# Mutating a minibinder against an iron-molybdenum cofactor biosynthesis domain protein

The target was a bacterial dinitrogenase iron-molybdenum cofactor biosynthesis domain-containing protein: MKVCIPVQENKGLESIAYNHFGSAPFFLIYDLESEQIKVIENEDLHHAHGMCQPLKALGGEMVDAILVGGIGAGALMKLSNQGIKAYRVANETVLKNIERLKRNELAEFSMNNSCDHHDCGH

The starting design was a 79-residue minibinder: SPVLARKKRDFEVNLAYRQSRIEDNDQMAKKTKSKKKKADYLETKKIYQGILPRFIPKSLKQLAIDEELDRLGKLPENQ

Predicted starting complex, target first:
Amino acid sequence: MKVCIPVQENKGLESIAYNHFGSAPFFLIYDLESEQIKVIENEDLHHAHGMCQPLKALGGEMVDAILVGGIGAGALMKLSNQGIKAYRVANETVLKNIERLKRNELAEFSMNNSCDHHDCGH
Amino acid sequence: SPVLARKKRDFEVNLAYRQSRIEDNDQMAKKTKSKKKKADYLETKKIYQGILPRFIPKSLKQLAIDEELDRLGKLPENQ
């Protein structure tokens, strides 16, 4: 299982999980099986606010889940259509949020409880 | 082979990274006056320490598999 965590600053696993998917300058990819990490710069960052291309932002990396503080309904729908789950995280390190994911302690975003903030809107 | 050599380097880099984070968080916990920050540093250190007993054997097993695949000409690198 590979997970993507948007982060504002690249401090490896001690980076703080970011509250916005589409505007994050970095994505940290963590493989739960190998426990290896990869950091990707967001190549979609220069798009106008309100435009969201979740798969393009990942630069072709295949992930099973996104760990983020908030996500707009449009982005959540696009991820769900590709079989990618989104989990709500606290403003904590990537490392701590991954441990919570392993313990099934993270709530999954759904269309009923998604953030009204549009990562792909406005 | 270049593929196998890269995989061995990736393992070494990932291991050294986690070991350095254990040491740094240990030192930061000793230096801080904040009870909250100290607890955070010690928790972070403990998480990394818990990972190493899983990460090291799993990685060495996978490298042994990759080494055998390389001898058989079956080690993929997005060919």
């Amino acid at each position: 299982m590979k997970v993507c965590i948007p982060v504002q600053e690249n401090k490896g696993l001690e980076s703080i999980a970011y509250n916005h998917f589409g505007s994050a300058p970095f994505f940290l990819i963590y493989d739960l099986e190998s426990e290896q990490i990869k950091v990707i710069e967001n190549e979609d960052l220069h798009h106008a606010h309100g435009m969201c291309q979740p798969l393009k932002a990942l630069g072709g990396e295949m992930v099973d889940a996104i760990l983020v503080g908030g996500i707009g309904a449009g982005a959540l729908m696009k991820l769900s259509n590709q079989g990618i789950k989104a989990y709500r995280v606290a403003n904590e390190t990537v490392l701590k949020n991954i441990e919570r994911l392993k313990r099934n302690e993270l709530a999954e975003f759904s269309m009923n409880n998604s953030c009204d903030h549009h990562d792909c809107g406005h | 082979s270049p593929v196998l050599a890269r995989k061995k380097r990736d393992f070494e880099v990932n291991l050294a990274y986690r070991q350095s984070r254990i040491e740094d968080n240990d030192q930061m916990a000793k230096k801080t006056k904040s009870k909250k920050k100290k607890a955070d540093y010690l928790e972070t250190k403990k998480i990394y320490q818990g990972i190493l007993p899983r990460f090291i054997p799993k990685s060495l097993k996978q490298l042994a598999i990759d080494e055998e695949l390389d001898r058989l000409g079956k080690l993929p690198e997005n060919q």

The site on the target ran from a loop carrying L13 and E14, across residues 33 to 37, to a helix bearing L95, K96, E99 and K102. The binder met it with two helices, the first contributing residues such as N14, Y17 and R18, the second I47, Y48 and F55.

Every structure and effect described here came from computer prediction rather than measurement. At each step, a script mutated the best binder so far, which we'll call the parent sequence.

## Step 1: Q19→L/F55→M

The modeled complex suggested that Q19→L/F55→M tightened binding. Position 19, on the first helix, made no lasting contact with the target either way. On the second helix, methionine lay against the target's E35 as phenylalanine had. Perhaps the flexible chain fitted better, but the contacts didn't explain the gain. Both mutations entered the parent sequence.

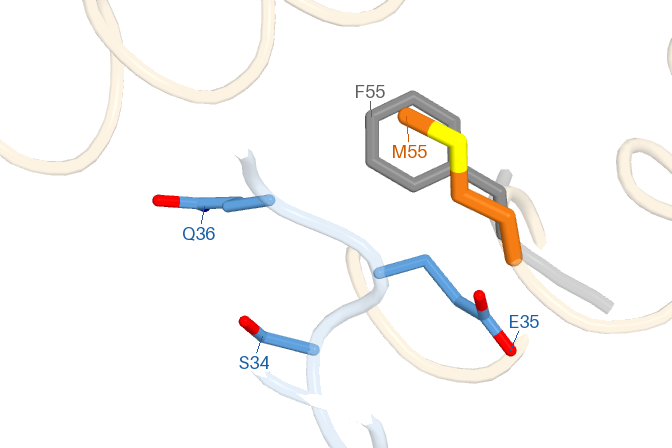
F55→M beside the target's S34, E35 and Q36, with the old side chain gray, the new one orange and target residues blue. Each close-up shows one of several predicted models, with close polar atoms joined by dashes; the text goes by what most predictions agree on, which may be fewer bonds.

## Step 2: Y17→I/E43→F/I51→L

For Y17→I/E43→F/I51→L, the prediction was much reduced binding, with no reliable placement of the binder. In the parent sequence, Y17 had hydrogen-bonded to the backbone of the target's L13, E43 had formed a salt bridge with its K96, and I51 had rested on its E35. Greasy replacements could supply neither polar interaction, a plausible cause. The parent sequence stayed.

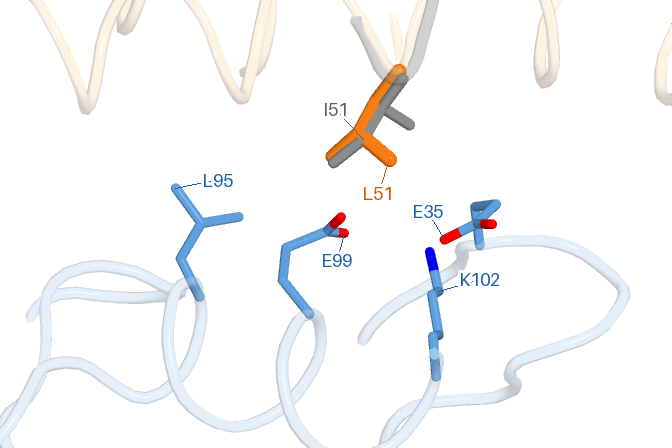
I51→L laid onto the parent's pose, with the target's E35, L95, E99 and K102.

## Step 3: I47→V/R54→N

The I47→V/R54→N variant was expected to be a far weaker binder, and its position was uncertain. I47 had nestled against the target's L95 and E99, and valine is a carbon shorter. Asparagine removed a positive charge near the target's K102, but any relief from repulsion was apparently not enough. We kept neither mutation.

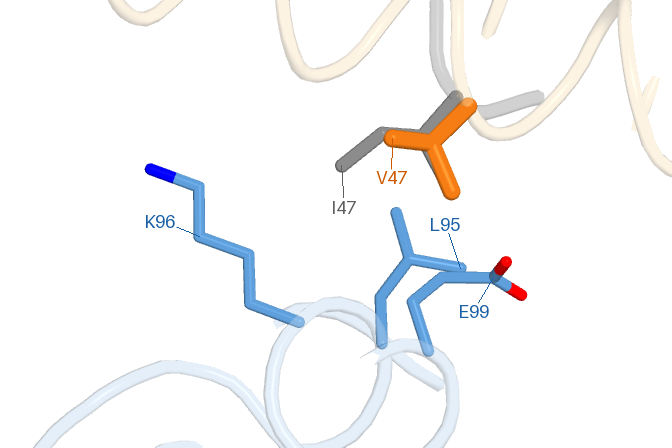
I47→V with the target's L95, K96 and E99.

## Step 4: F11→E/E43→D/K58→R

With F11→E/E43→D/K58→R, predicted binding went sharply downward, leaving no trustworthy complex. F11 had only grazed the target's Q36, while E43 had paired with its K96 and K58 had hydrogen-bonded to its E33 backbone. Those last two mutations preserved charge but altered reach and shape, so geometry may have mattered. The variant was dropped.

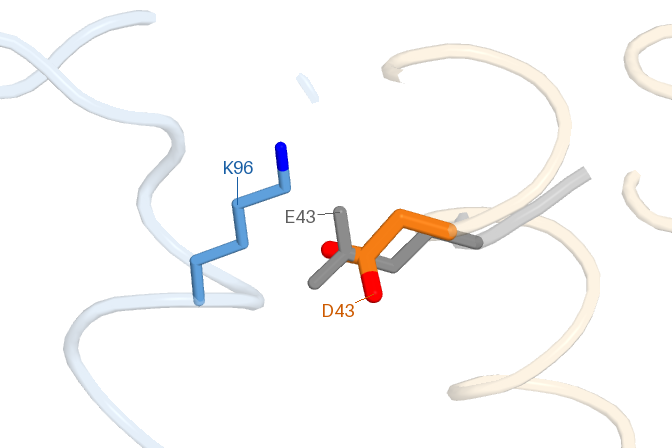
E43→D with the target's K96.

## Step 5: F11→W/N14→S/I51→F

Next came F11→W/N14→S/I51→F, and computed binding worsened. Tryptophan reached the target's S34, and Y17 picked up its I37. But serine gave up N14's hydrogen bond to that I37 backbone and most of its contact with Q36, while position 51 switched from the target's E35 to L95. The new contacts seemingly didn't repay the losses, and the parent sequence stood.

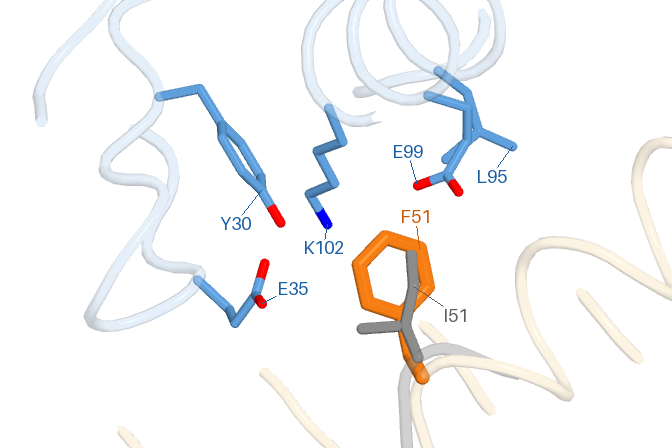
I51→F among the target's Y30, E35, L95, E99 and K102.

## Step 6: D10→S/D40→A/E43→R

Modeling suggested that D10→S/D40→A/E43→R loosened binding greatly, and no dependable arrangement emerged. D10 had been marginal, but D40 and E43 had both formed salt bridges with the target's K96. Removing one acid and turning the other positive probably left that lysine facing repulsion. Nothing carried forward.

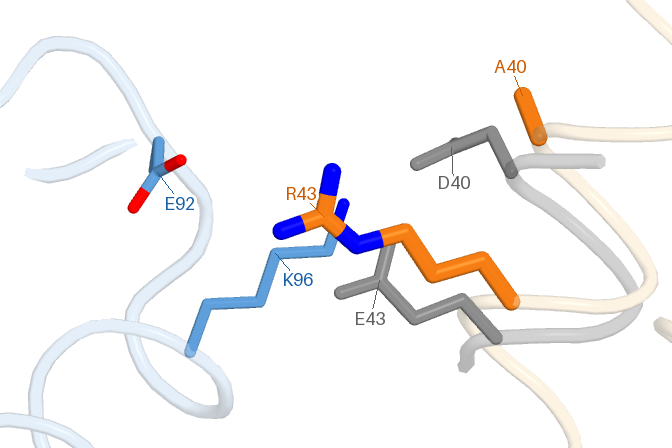
E43→R and D40→A laid onto the parent's pose, with the target's E92 and K96.

## Step 7: Y48→N/I51→V/R54→E

The predicted call on Y48→N/I51→V/R54→E was a steep loss of binding, without a credible docking position. Y48 had spanned the target's L13, E14 and L95 and hydrogen-bonded to E14, a surface asparagine is too small to cover. Valine trimmed the side chain beside the target's E35, and glutamate, though it might complement K102, brought no rescue. We discarded all three.

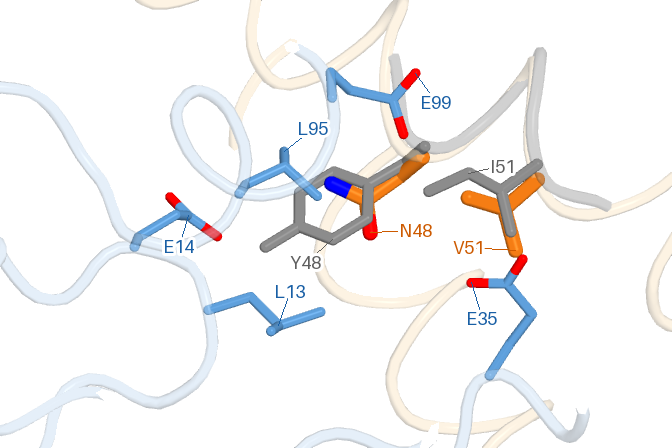
Y48→N and I51→V laid onto the parent's pose, with the target's L13, E14, E35, L95 and E99.

## Step 8: D40→Y/M55→V

As a variant of the parent sequence, D40→Y/M55→V was modeled as a much weaker binder that could not be firmly placed. Tyrosine lacked the charge D40 had offered the target's K96, and short, branched valine may not have reached its E35 as methionine had. Either could have been responsible, and neither was retained.

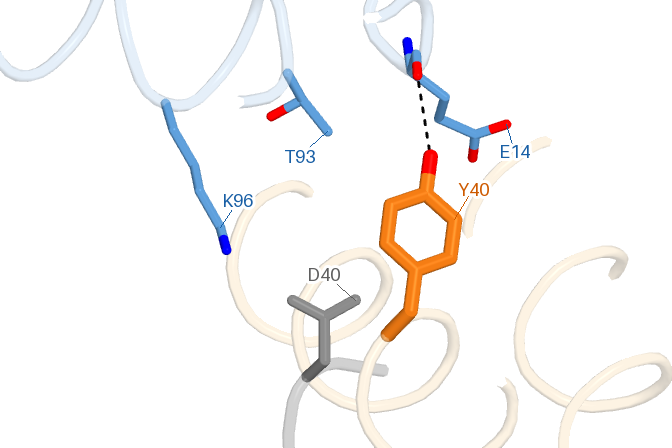
D40→Y with the target's E14, T93 and K96.

## Step 9: N25→R/T44→N

For N25→R/T44→N, the predicted direction was downward. Arginine turned N25's hydrogen bond with the target's E14 into a salt bridge, while position 44 left E14 for L95. The binder's Y17 gained the target's I37, but E43 lost close contact with K96, and K58 its bond to E33. Those disturbances may have outweighed the new charge pair, so the parent sequence remained.

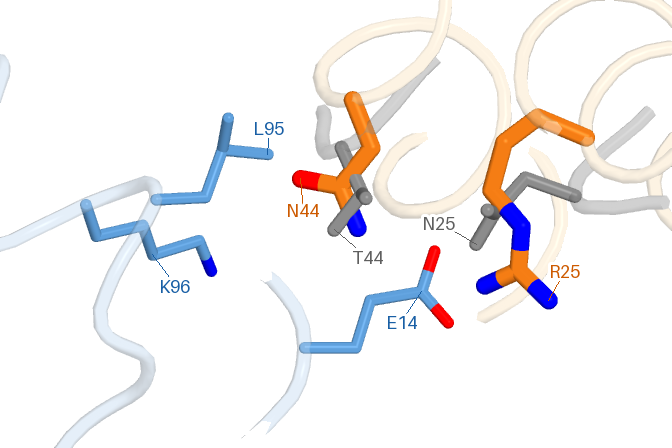
T44→N and N25→R with the target's E14, L95 and K96.

## Step 10: D10→F/R18→L/R54→E

Under D10→F/R18→L/R54→E, expected binding worsened drastically, and the model settled on no convincing complex. D10 had merely brushed the target's Q36, but R18 had hydrogen-bonded to its Y30 and the backbone of its E35, which leucine's side chain cannot do. Reversing the charge at 54 may also have repelled the target's E35. The set was rejected.

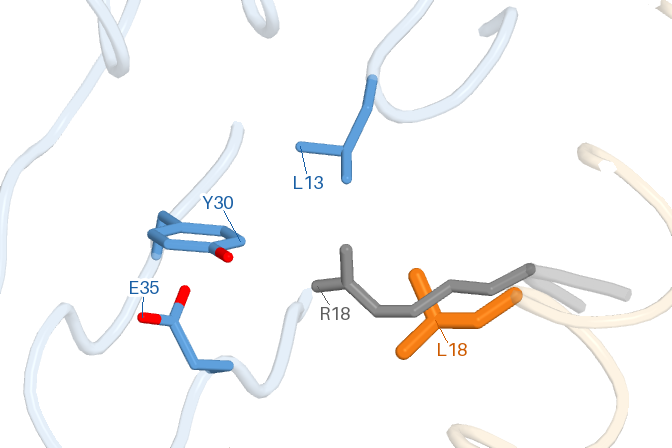
R18→L with the target's L13, Y30 and E35.

## Step 11: Y17→F/I47→V/M55→H

The model indicated that Y17→F/I47→V/M55→H weakened binding severely, leaving the binder's placement in doubt. Phenylalanine lacked the hydroxyl with which Y17 presumably bound the target's L13 backbone. Valine again shortened the side chain against the target's L95 and E99, and histidine put a polar ring where methionine had met E35. The blame couldn't be divided, and we moved on without them.

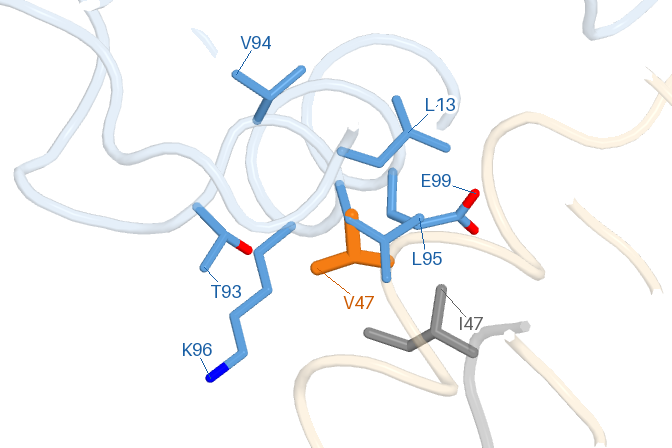
I47→V laid onto the parent's pose, with the target's L13, T93, V94, L95, K96 and E99.

## Step 12: Y17→K/R54→K

Y17→K/R54→K was predicted to reduce binding, and the binder adopted a different pose. Residue 17 left the target's L13 and only skimmed its M62, while residue 54, formerly near K102, had no consistent partner. This hinted that the tyrosine helped fix the binder's orientation, though it wasn't changed alone. The parent sequence was kept.

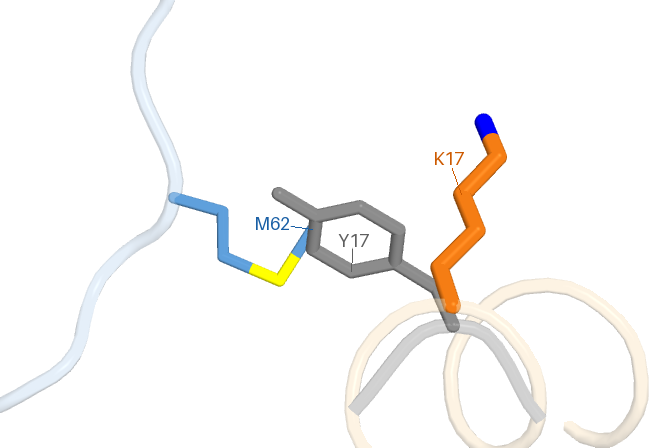
Y17→K near the target's M62, with the old binder laid onto the new pose.

## Step 13: Y17→E/Y48→F/M55→P

Y17→E/Y48→F/M55→P made a far poorer binder in the prediction, with no believable bound position. Glutamate removed the ring lying on the target's L13, and phenylalanine removed Y48's means of hydrogen-bonding to its E14. Proline, replacing the methionine beside the target's E35, could also have broken the second helix. None was adopted.

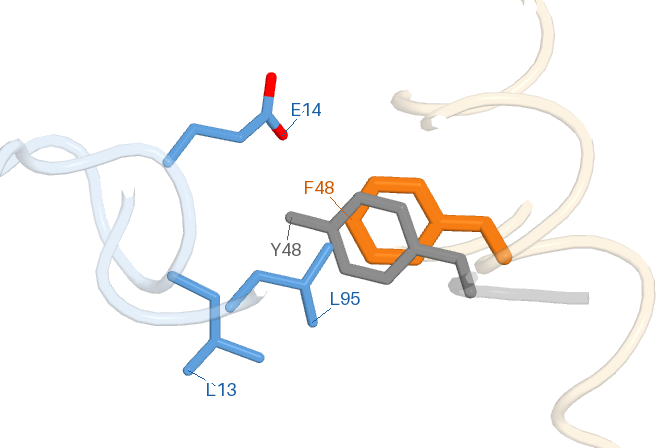
Y48→F laid onto the parent's pose, with the target's L13, E14 and L95.

## Step 14: F11→R/Y17→F/R54→H

With F11→R/Y17→F/R54→H, computed binding fell steeply, and the pose was unresolved. F11 had hardly met the target, and R54 had sat near its like-charged K102. The clearest chemical loss was again Y17's hydroxyl beside the target's L13, although every variant replacing R54 had also fared poorly. The parent sequence was unchanged.

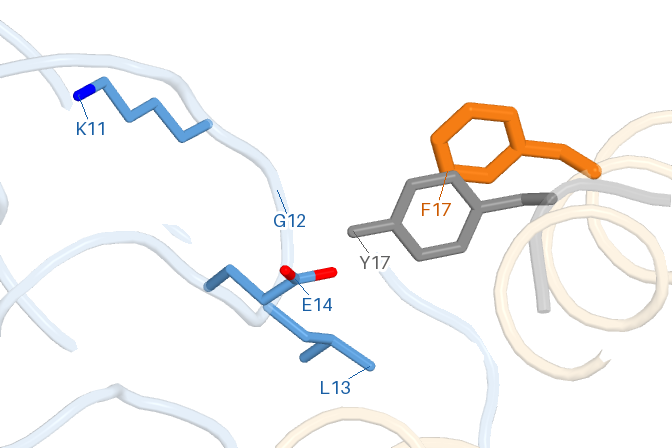
Y17→F laid onto the parent's pose, with the target's K11, G12, L13 and E14.

## Step 15: R18→Y/M28→K/G50→D

Then came R18→Y/M28→K/G50→D, and predicted binding improved greatly. Tyrosine gave up arginine's hydrogen bond to the target's Y30 and its packing against E35, but kept the bond to the E35 backbone and settled against L13. The binder's Y17 gained the target's I37 and R54 its E35, although D24 approached the like-charged E14.

A side chain that both covers leucine and donates a hydrogen bond plausibly suited this spot. Still, positions 28 and 50, with no lasting target contact before or after, may have helped indirectly, for instance by replacing a helix-weakening glycine. This variant became the parent sequence.

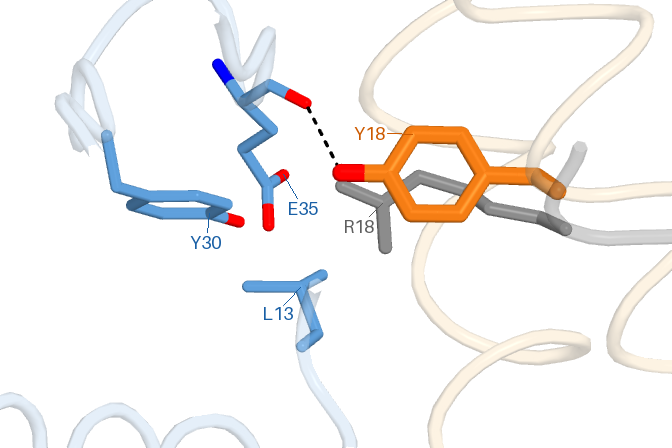
R18→Y with the target's L13, Y30 and E35.

## Step 16: N14→T/M55→K

The modeled complex suggested that N14→T/M55→K loosened binding considerably. Threonine traded N14's hold on the target's Q36 and I37 backbone for contact with E35. Lysine formed a salt bridge to E35, and Y18 added hydrogen bonds to the target's Y30 and E35, but R54 lost its grip on that glutamate, salt bridge included. The lysine may simply have displaced the arginine. We kept neither mutation.

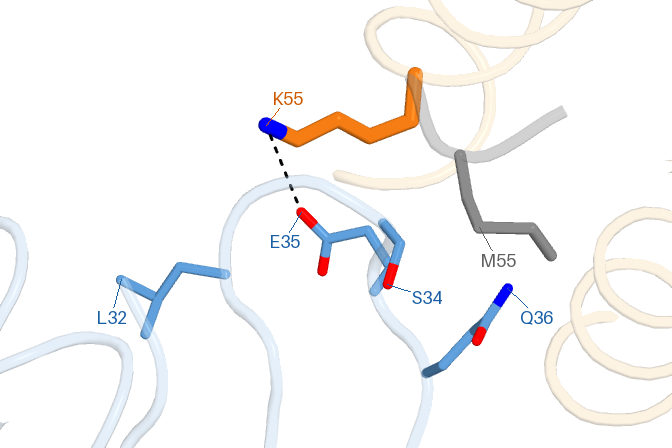
M55→K with the target's L32, S34, E35 and Q36.

## Step 17: N25→D/Y48→I/K58→Y

For N25→D/Y48→I/K58→Y, the forecast was greatly reduced binding. Aspartate replaced a hydrogen bond to the target's E14 with a like charge, and isoleucine kept only a faint touch on L95 from Y48's broad footprint. The new Y58 lay along the target's E33 and S34 but lost lysine's polar links to E33 and E35. The binder's K28 found a salt bridge with E14, apparently too little compensation, while E43 lost its own with the target's K96. The variant was set aside.

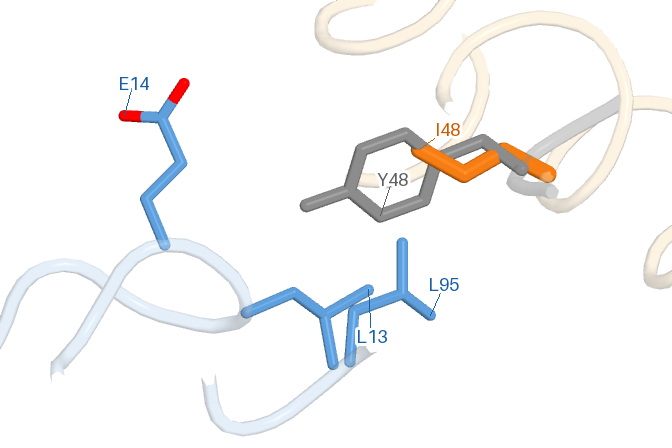
Y48→I with the target's L13, E14 and L95.

## Step 18: E43→N/R54→K

Relative to the parent sequence, E43→N/R54→K was a weaker predicted binder. Salt bridges with the target's K96 and E35 both faded to glancing contacts, and the binder's I51 and K58 lost their respective links to E35 and E33, though S59 gained a hydrogen bond to S34. Lysine preserved the charge at 54, so arginine's longer reach may have counted. The parent sequence stayed.

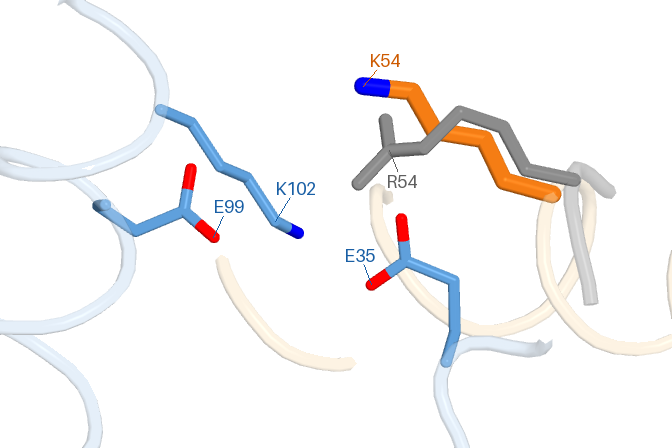
R54→K with the target's E35, E99 and K102.

## Step 19: D10→E/N25→H

With D10→E/N25→H, expected binding moved downward. Position 10 still only grazed the target's Q36, and histidine leaned on its E14 without asparagine's hydrogen bond. The binder's T44, K58 and S59 also lost interactions with the target's E14, E35 and Q36, respectively, perhaps through a small shift of the helices. Neither mutation was kept.

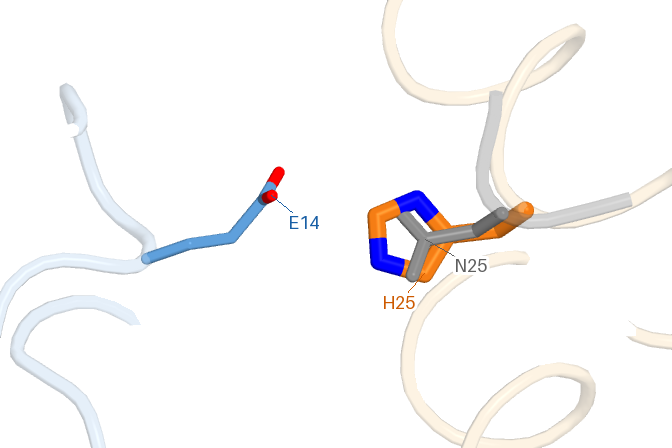
N25→H with the target's E14.

## What this target wants from a binder

The best design came from step 15 and carried R18→Y/Q19→L/M28→K/G50→D/F55→M. It was predicted to bind far better than the start, with a confidently modeled interface.

Its sequence was: SPVLARKKRDFEVNLAYYLSRIEDNDQKAKKTKSKKKKADYLETKKIYQDILPRMIPKSLKQLAIDEELDRLGKLPENQ

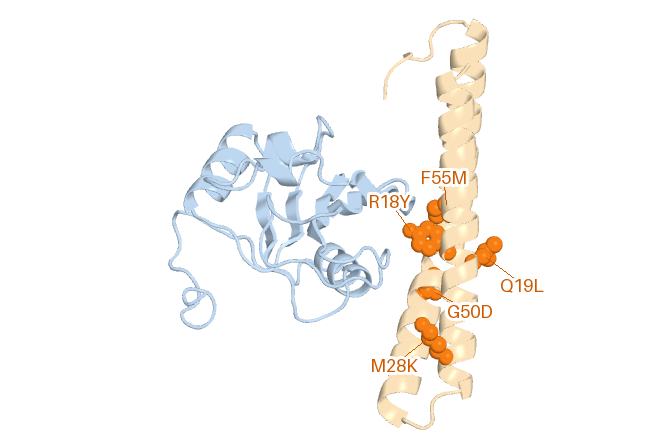
The whole final complex, with the target pale blue, the binder pale orange and side chains that differ from the start as orange spheres.

Because mutations always came in groups, the preferences at individual positions are inferences. The predictions favored tyrosines at binder positions 17, 18 and 48, covering the target's L13 while hydrogen-bonding to its L13 backbone, E35 backbone and E14, respectively. They favored isoleucine at 47 against the target's L95 and E99, with isoleucine at 51 and methionine at 55 along its E35.

Around that core, they favored asparagine at 14 for the target's I37 backbone and at 25 for its E14, which the binder's R21 and T44 also engaged. Glutamate at 43 suited the target's K96, while arginine at 54 and lysine at 58 suited its E35.

The predictions disfavored stripping tyrosine hydroxyls, shortening the hydrophobic side chains, removing the acids near the target's K96, and replacing the binder's R54, despite its like-charged neighbor. New salt bridges brought no predicted gain when established contacts were lost along the way.